Nanobody substitutions against a Kitasatospora DUF952 protein

The starting design is a nanobody that rests its CDR3 loop, CDR1 and part of its framework against a DUF952 domain-containing protein from Kitasatospora.

Target sequence: MIYHLAPLDDWLHDPGRPYAAASLLTDGFIHCSADEQTVLAVANAFFAEAQGPLMALLIEESLVEPMVKWEAPDGEPPAGATPGILFPHVYGRLNRTAVVGLEKLERGPDGRWATLLPWS

Starting nanobody: QVQLQESGGGVVGPGGSLRLACAFSGRTFSIYKVAWFRQTPGEERDFVAAINWKNGKTSYGDFVEGRFTITRDNAKNTVNLQMNFLKPEDTADYYCAAILGTASVVGEFYWGQGTQVTVSS

Predicted structure:
């Protein structure tokens, strides 16, 4: 299981096509995380002020049609990430059949992203 | 949060030049890349150019064909897009985006309000 953070509206956009994060255009791949601890670390580091629903796409790697490369972090990973973590990168549009679930990120009392809850 | 303001749009004839600027402020430490996109009404945004905020590496959309150059000024928190040999097809709203994250994992995109470029004969 690998995870991709996306605003809900990005996931819902153009549902007849395979999913493309904006980073696919700027970087050539979709950025993912290897576990929930790292998902929360990334959300708190780089989505801290995000408005609207923030989702984790639950991706079954064996169902992903584009190439997936597991790559070491470039410099320090976000604070709170799993030590020694590699980051999976999807080199192409993500077939939606590989997304086996959605979880919604929820903020705790301190305003930080604290949990993932099943959504549907 | 990052605030962005585009400037430099306008009307030019074919073969003309424009220089767009993007100025940003706020939490700039987390910026990974700054990018330009363009959009015509009713269409999806097209990727124009990106620059890695820390190492200055650039990339361009295929339609650019060497005509545009993206540059950064980290001290002034600005990114510029020099657009040469403009064609009518380049007519669009041009948006700047600040991209949080790292090469390993990206986060939120912050978008400006856009600046119109019109290339007309």
């Amino acid at each position: 299981m690998i995870y991709h953070l996306a605003p809900l509206d990005d996931w819902l956009h153009d549902p007849g096509r395979p999913y493309a994060a904006a980073s696919l255009l700027t970087d050539g791949f979709i950025h993912c995380s290897a576990d929930e601890q790292t998902v929360l670390a990334v959300a708190n580091a780089f989505f801290a002020e995000a408005q609207g629903p923030l989702m984790a796409l639950l991706i079954e790697e064996s169902l992903v049609e584009p190439m997936v490369k597991w790559e070491a972090p470039d410099g320090e990973p976000p604070a709170g990430a799993t030590p020694g973590i590699l980051f999976p990168h999807v080199y192409g549009r993500l077939n939606r059949t590989a997304v086996v679930g959605l979880e919604k990120l929820e903020r705790g009392p301190d305003g930080r992203w604290a949990t993932l809850l099943p959504w549907s | 949060q990052v605030q962005l303001q585009e400037s430099g749009g306008g009307v030019v004839g074919p073969g003309g030049s424009l220089r767009l600027a993007c100025a940003f402020s706020g939490r700039t430490f987390s910026i990974y890349k700054v990018a330009w996109f363009r959009q015509t009404p009713g269409e999806e945004r097209d990727f124009v150019a990106a620059i890695n905020w820390k190492n200055g590496k650039t990339s361009y959309g295929d339609f650019v064909e060497g005509r545009f150059t993206i540059t950064r000024d980290n001290a002034k928190n600005t990114v510029n897009l020099q657009m040469n040999f403009l064609k009518p097809e380049d007519t669009a709203d041009y948006y700047c985006a600040a991209i949080l994250g790292t090469a390993s994992v990206v986060g939120e995109f912050y978008w400006g309000q856009g600046t119109q470029v019109t290339v007309s004969s």

All structures and outcomes here are predictions from a structural model, and none has been measured. Numbering runs sequentially along each chain, without an antibody scheme, and residues are the nanobody's unless assigned to the target.

CDR3 supplies most contacts: Ser104 hydrogen-bonds to target His31 and His89, Val105 lies against target Val42, Phe46 and Phe87, and Glu108 pairs its backbone with that of target Phe46. In CDR1, Tyr32 and Lys33 engage target Asp27, while framework Phe37 and Phe47 cover nearby target Thr26. Each mutant is built on and compared with the incumbent, the best design so far.

1. Is predicted binding diminished in the T102V, S104P mutant? Yes, greatly. In CDR3, Thr102 touches target Phe46, and the Ser104 backbone bonds to target His31 and His89. The mutant has no reliable placement. Proline restricts the backbone and lacks an amide hydrogen, which may disrupt those bonds, though T102V could contribute.

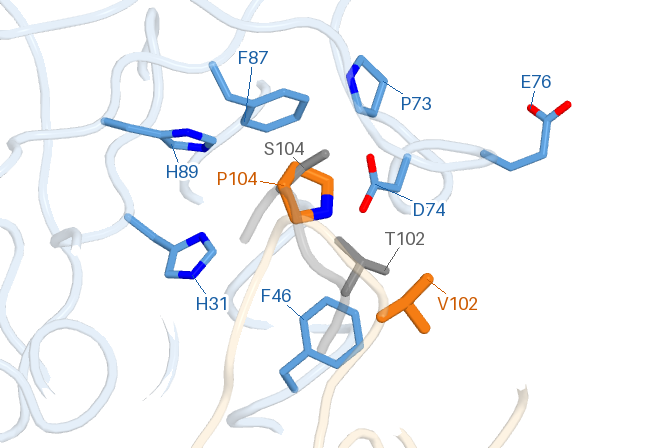
T102V and S104P near target His31, Phe46 and His89, with old side chains gray, new ones orange and target residues blue. Dashes in these pictures mark polar contacts in a single prediction; only those that persist from model to model count as bonds in the text.

2. How would S104T with Y110P change the modelled interaction? It would weaken it severely, leaving no dependable pose. Threonine adds a branch beside the bonded backbone at 104, while proline replaces a CDR3 tyrosine that only grazes target Glu49. Either could distort the loop.

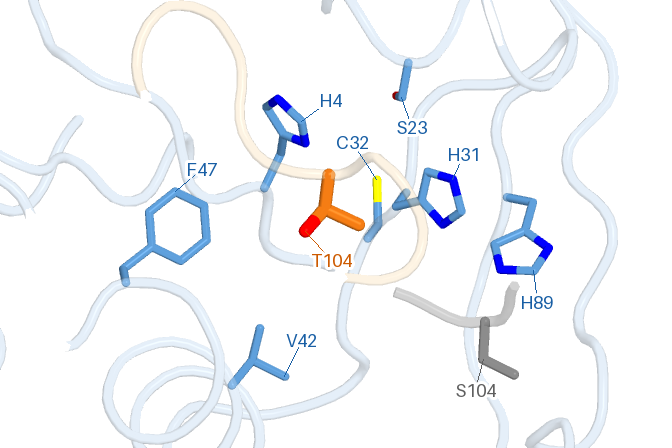
S104T overlaid on the incumbent's pose, near target His31 and His89.

3. Is the A35L, I99F mutant expected to keep, gain or lose binding? It is likely to lose a great deal. Ala35 in CDR1 brushes target Thr26, and Ile99 in CDR3 presses against it. The mutant finds no convincing position, perhaps because two larger side chains crowd one spot.

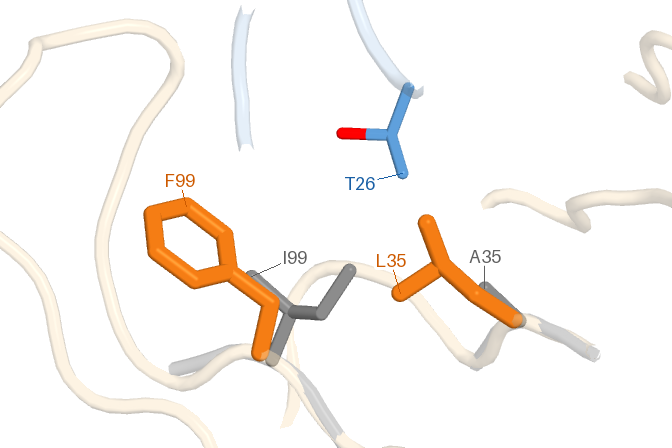
A35L and I99F overlaid on the incumbent's pose, beside target Thr26.

4. Does S59D with E108W count as a predicted gain, a loss or neutral? A gain. Trp108 keeps the backbone bond to target Phe46 and the contacts with target Phe47 and Ala50, and adds target Pro7 and Gln51, though the side-chain bond to Ala50 goes. An aromatic ring plausibly suits this largely nonpolar patch better than a carboxylate. In CDR2, Asp59 gives up serine's faint touch on target Thr26, and its share in the result is unknown. Tyr110 gains a hydrogen bond to target Glu49, while Val105 loses one to target His31. Both substitutions carry forward.

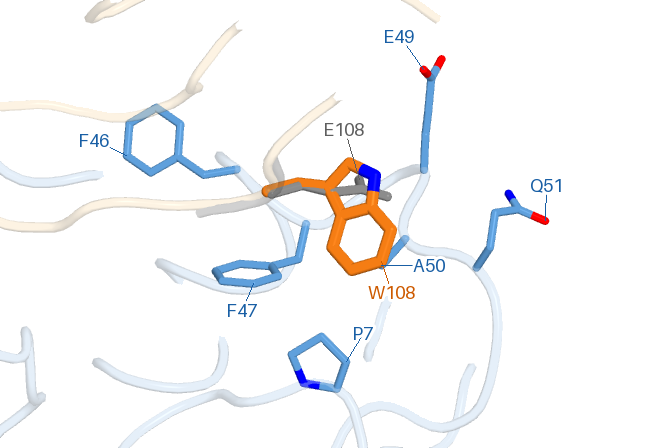
E108W among target Pro7, Phe46, Phe47, Ala50 and Gln51.

5. True or false: the S104N, V105I mutant is predicted to outperform the incumbent? True. Asn104 retains the backbone bonds to both target histidines and bonds to the backbone of target Ala72 instead of Asp74. Ile105 keeps valine's contacts and reaches target His31 and Pro78, suggesting that the extra carbon fills spare room. Nearby, Val106 shifts from target His31 toward target Asp27 and Phe29. Neither substitution can be credited alone, and both enter the incumbent.

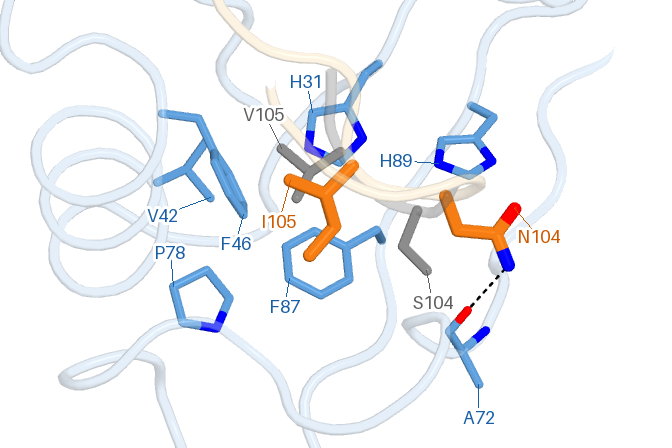
S104N and V105I with target His31, Phe46, Ala72, Pro78 and His89.

6. Should G101R with Y110D be a priority to make? No, predicted binding falls sharply, and the pose becomes uncertain. CDR3's Gly101 skims target Phe46, where arginine may be too bulky. Aspartate at 110 would replace a hydrogen bond to target Glu49 with a like charge. Either could be responsible.

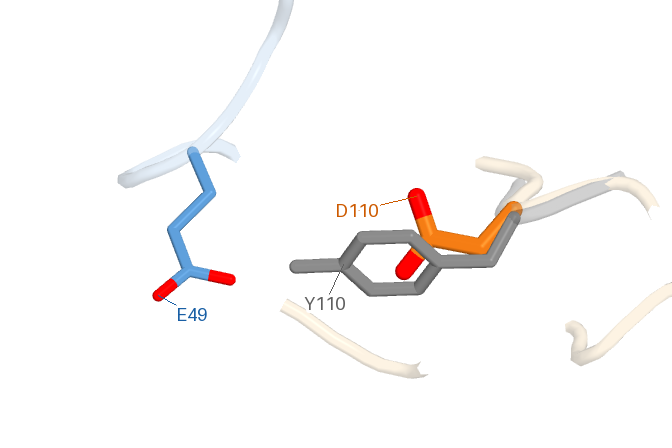
Y110D overlaid on the incumbent's pose, beside target Glu49.

7. Does Y32W diminish predicted binding? Yes. Tyr32 both packs against and hydrogen-bonds to target Asp27, whereas tryptophan hardly reaches it. Lys33 and Ile99 also lose their hold on target Thr26. The larger ring, lacking tyrosine's hydroxyl, seems to unsettle the surrounding patch.

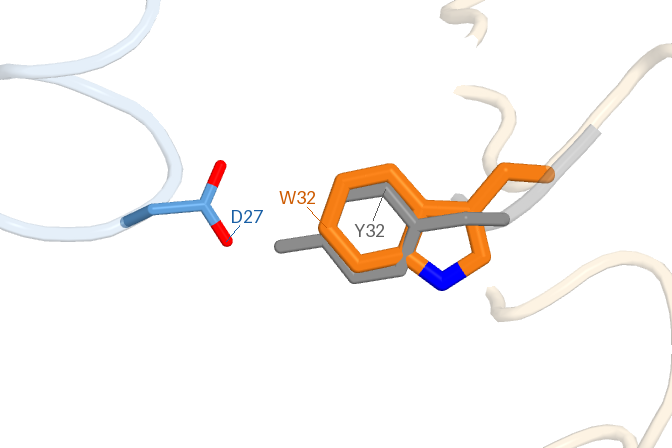
Y32W beside target Asp27.

8. What would I105S with W108L do to the modelled interaction? It would weaken it greatly. Ser105 still meets target Val42 and Phe46 but loses target His31, Pro78 and Phe87. Leu108 keeps the backbone bond and picks up target Glu49 but loses target Pro7, and Asn104 lets go of target His89. Reduced nonpolar packing is a likely cause, though the two effects cannot be separated.

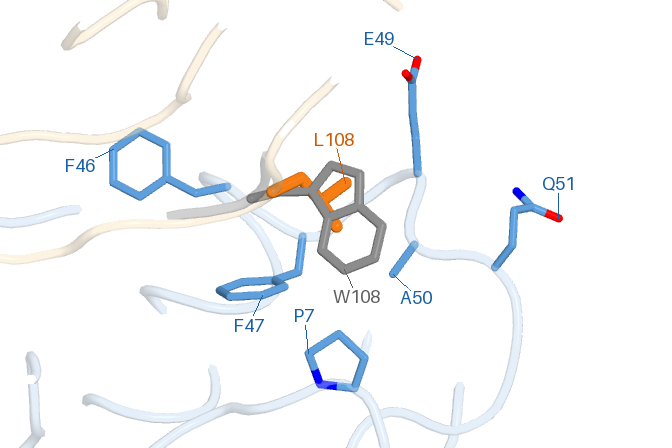
W108L near target Pro7, Phe46, Phe47 and Ala50.

9. Should we expect the K33S mutant to keep, gain or lose binding? Expect a large loss. Lys33 forms a salt bridge with target Asp27 and a hydrogen bond to the backbone of target Thr26. Serine is short and uncharged, and with it the model cannot place the nanobody confidently. Since nothing else changes, the lysine appears to be an anchor.

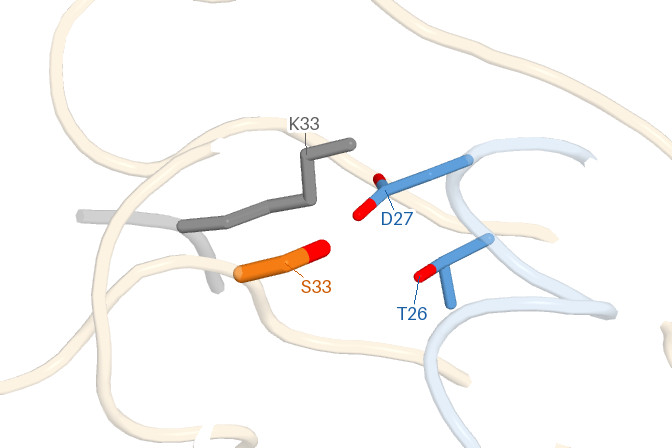
K33S beside target Thr26 and Asp27.

10. Is K33L with N104D a gain, a loss or neutral in the prediction? A heavy loss, with no trustworthy pose. Leucine cannot make lysine's polar bonds, which may be explanation enough given K33S. Aspartate also lacks the side-chain amide through which Asn104 presumably bonds to the backbone of target Ala72.

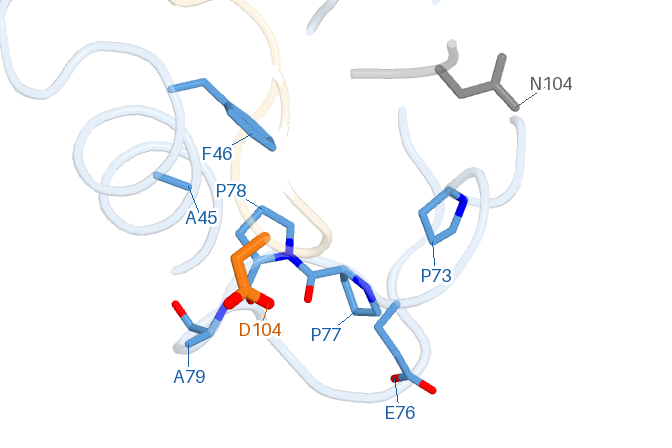
N104D overlaid on the incumbent's pose, near target Pro73, Glu76 and Pro78.

11. Is it true that T102N would beat the incumbent in predicted binding? No, it would underperform. Both threonine and asparagine make only glancing contact with target Phe46 and Asp74. Asn104 gains contact with target Asp74, while Val106 loses target Phe29. These small shifts do not clearly explain the decline.

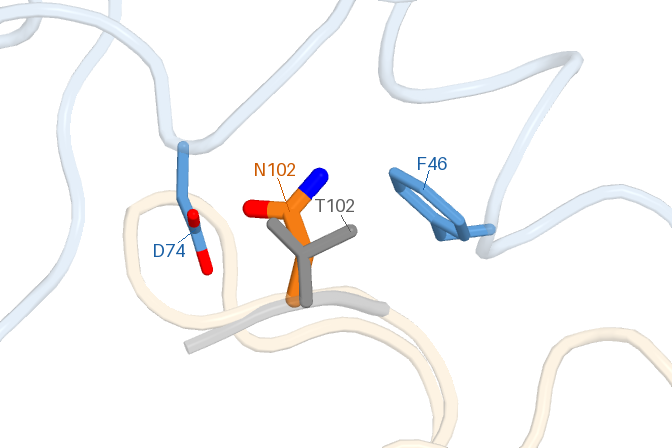
T102N near target Phe46 and Asp74.

12. Does W108Y deserve priority? Yes, predicted binding rises. Tyrosine preserves the backbone bond to target Phe46 and the packing against target Phe47 and Ala50. It gives up target Pro7, while Ile105 gains target Pro73. The smaller ring may let the loop settle better, although the contacts alone do not establish why. Tyr108 joins the incumbent.

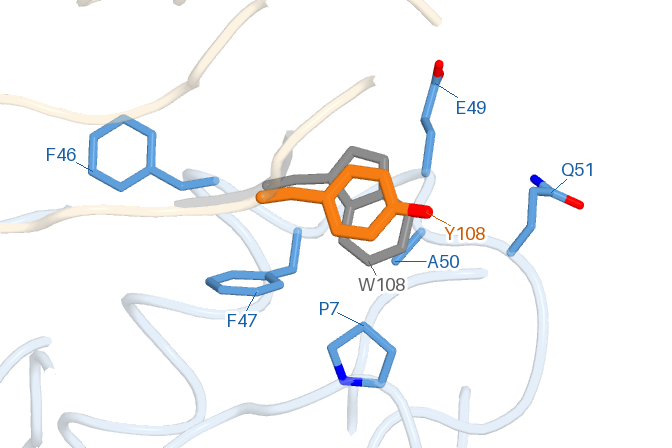
W108Y near target Pro7, Phe46, Phe47 and Ala50.

13. Is computed binding reduced in the G107D, Y108L mutant? Yes, drastically, and no clear pose remains. Gly107 in CDR3 sits lightly against target Phe46 and Phe47, so aspartate would bring bulk and charge beside two rings. Leucine simultaneously removes the aromatic ring at 108, leaving the cause ambiguous.

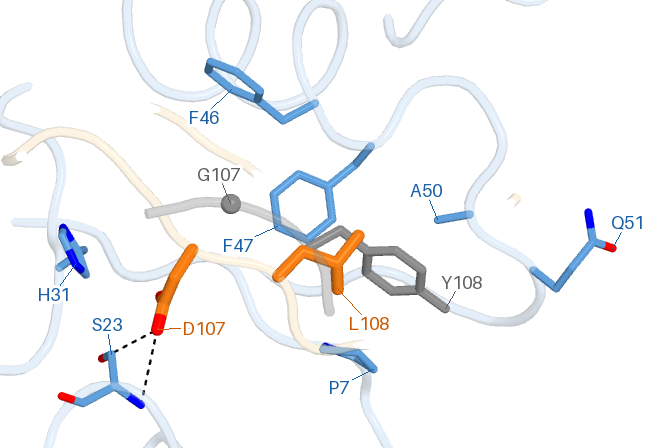
G107D and Y108L overlaid on the incumbent's pose, near target Phe46 and Phe47.

14. How would I99N with I105F alter the predicted interaction? It would weaken it greatly, leaving the placement unresolved. Asparagine puts a polar group where Ile99 meets target Thr26. Ile105 is already surrounded by target His31, Val42, Phe46, Pro73, Pro78 and Phe87, so phenylalanine may overfill the pocket.

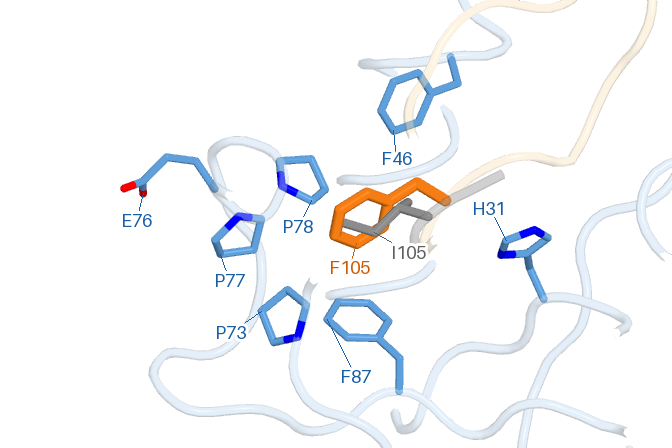
I105F overlaid on the incumbent's pose, among target His31, Phe46, Pro78 and Phe87.

15. Is the G107Y, F109H mutant expected to keep, gain or lose binding? It is likely to lose much of it, and the model settles on no firm pose. Tyrosine may not fit where glycine sits. Histidine is also more polar than Phe109, which lies along target Ala22, Ser23 and Thr26 in a helix. Either could hurt.

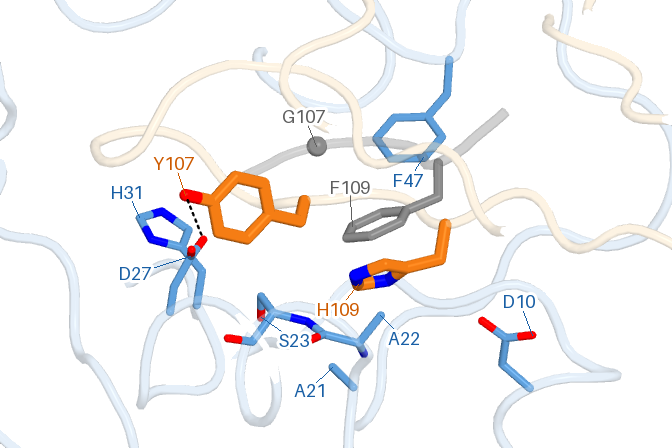
G107Y and F109H overlaid on the incumbent's pose, near target Ala22, Ser23 and Phe47.

16. Would the model call Y32L a gain, a loss or neutral? A large loss. Leucine offers target Asp27 neither a flat ring nor a hydrogen bond, and the pose becomes unreliable. Together with the milder decline for tryptophan, this suggests that both tyrosine's ring and its hydroxyl matter.

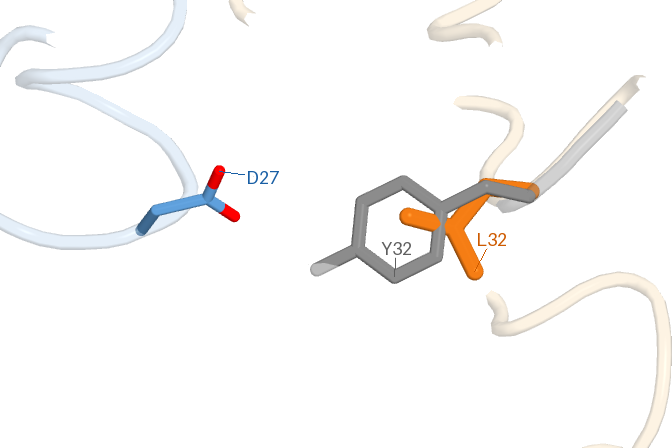
Y32L beside target Asp27.

17. True or false: the G107R, Y108L mutant would bind better than the incumbent in the model? False, it would fall far short, with no credible pose. Arginine needs room beside target Phe46 and Phe47, and leucine again removes the ring that meets target Phe47 and Ala50. Every mutant replacing Gly107 fares badly whatever the charge, hinting at a need for small size or backbone flexibility, but each carries a second substitution.

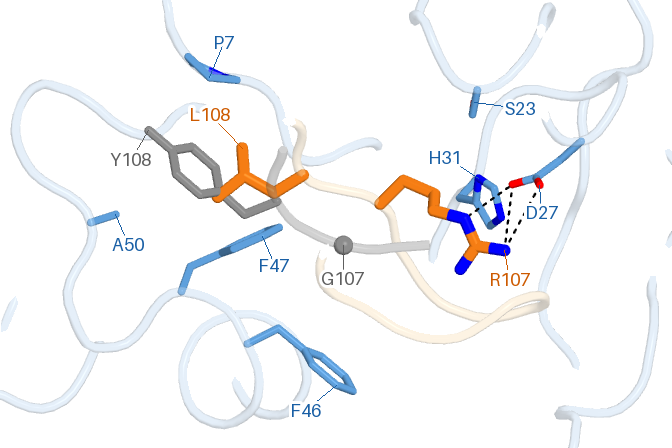
G107R and Y108L overlaid on the incumbent's pose, near target Asp27, Phe46 and Phe47.

The best design overall is the mutant from paragraph 12, which differs from the start by S59D, S104N, V105I and E108Y. Its predicted binding is far better than the starting design's, and its interface is modelled with confidence.

Final nanobody: QVQLQESGGGVVGPGGSLRLACAFSGRTFSIYKVAWFRQTPGEERDFVAAINWKNGKTDYGDFVEGRFTITRDNAKNTVNLQMNFLKPEDTADYYCAAILGTANIVGYFYWGQGTQVTVSS

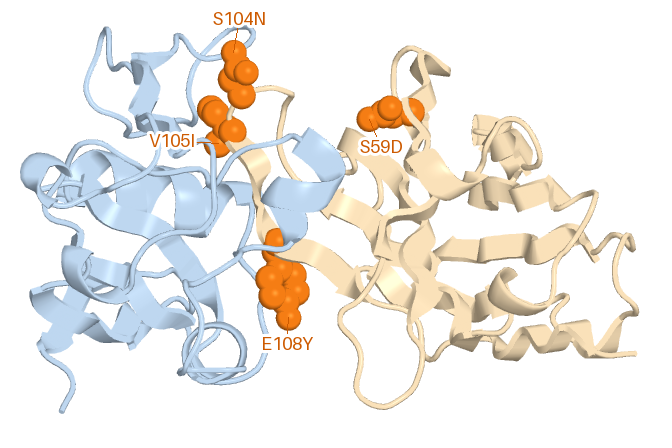
The final complex, with the target pale blue, the nanobody pale orange and side chains that differ from the start as orange spheres.

What does this target want from a binder? The predictions favor Tyr32 and Lys33 as polar partners for target Asp27, with Ile99 and the framework phenylalanines covering target Thr26. In CDR3, they favor asparagine at 104, its backbone bonded to target His31 and His89, paired with a medium-sized aliphatic side chain, isoleucine, in the pocket at 105. Position 108 does best with an aromatic ring, tyrosine ahead of tryptophan, against target Phe47 and Ala50.

The clearest things to avoid, each supported by a single substitution, are replacing Tyr32, removing the lysine at 33 and putting asparagine at 102. Paired substitutions argue more tentatively against proline in CDR3, added bulk at 35, 99, 101 or 107, serine or phenylalanine at 105, leucine at 108 and histidine at 109.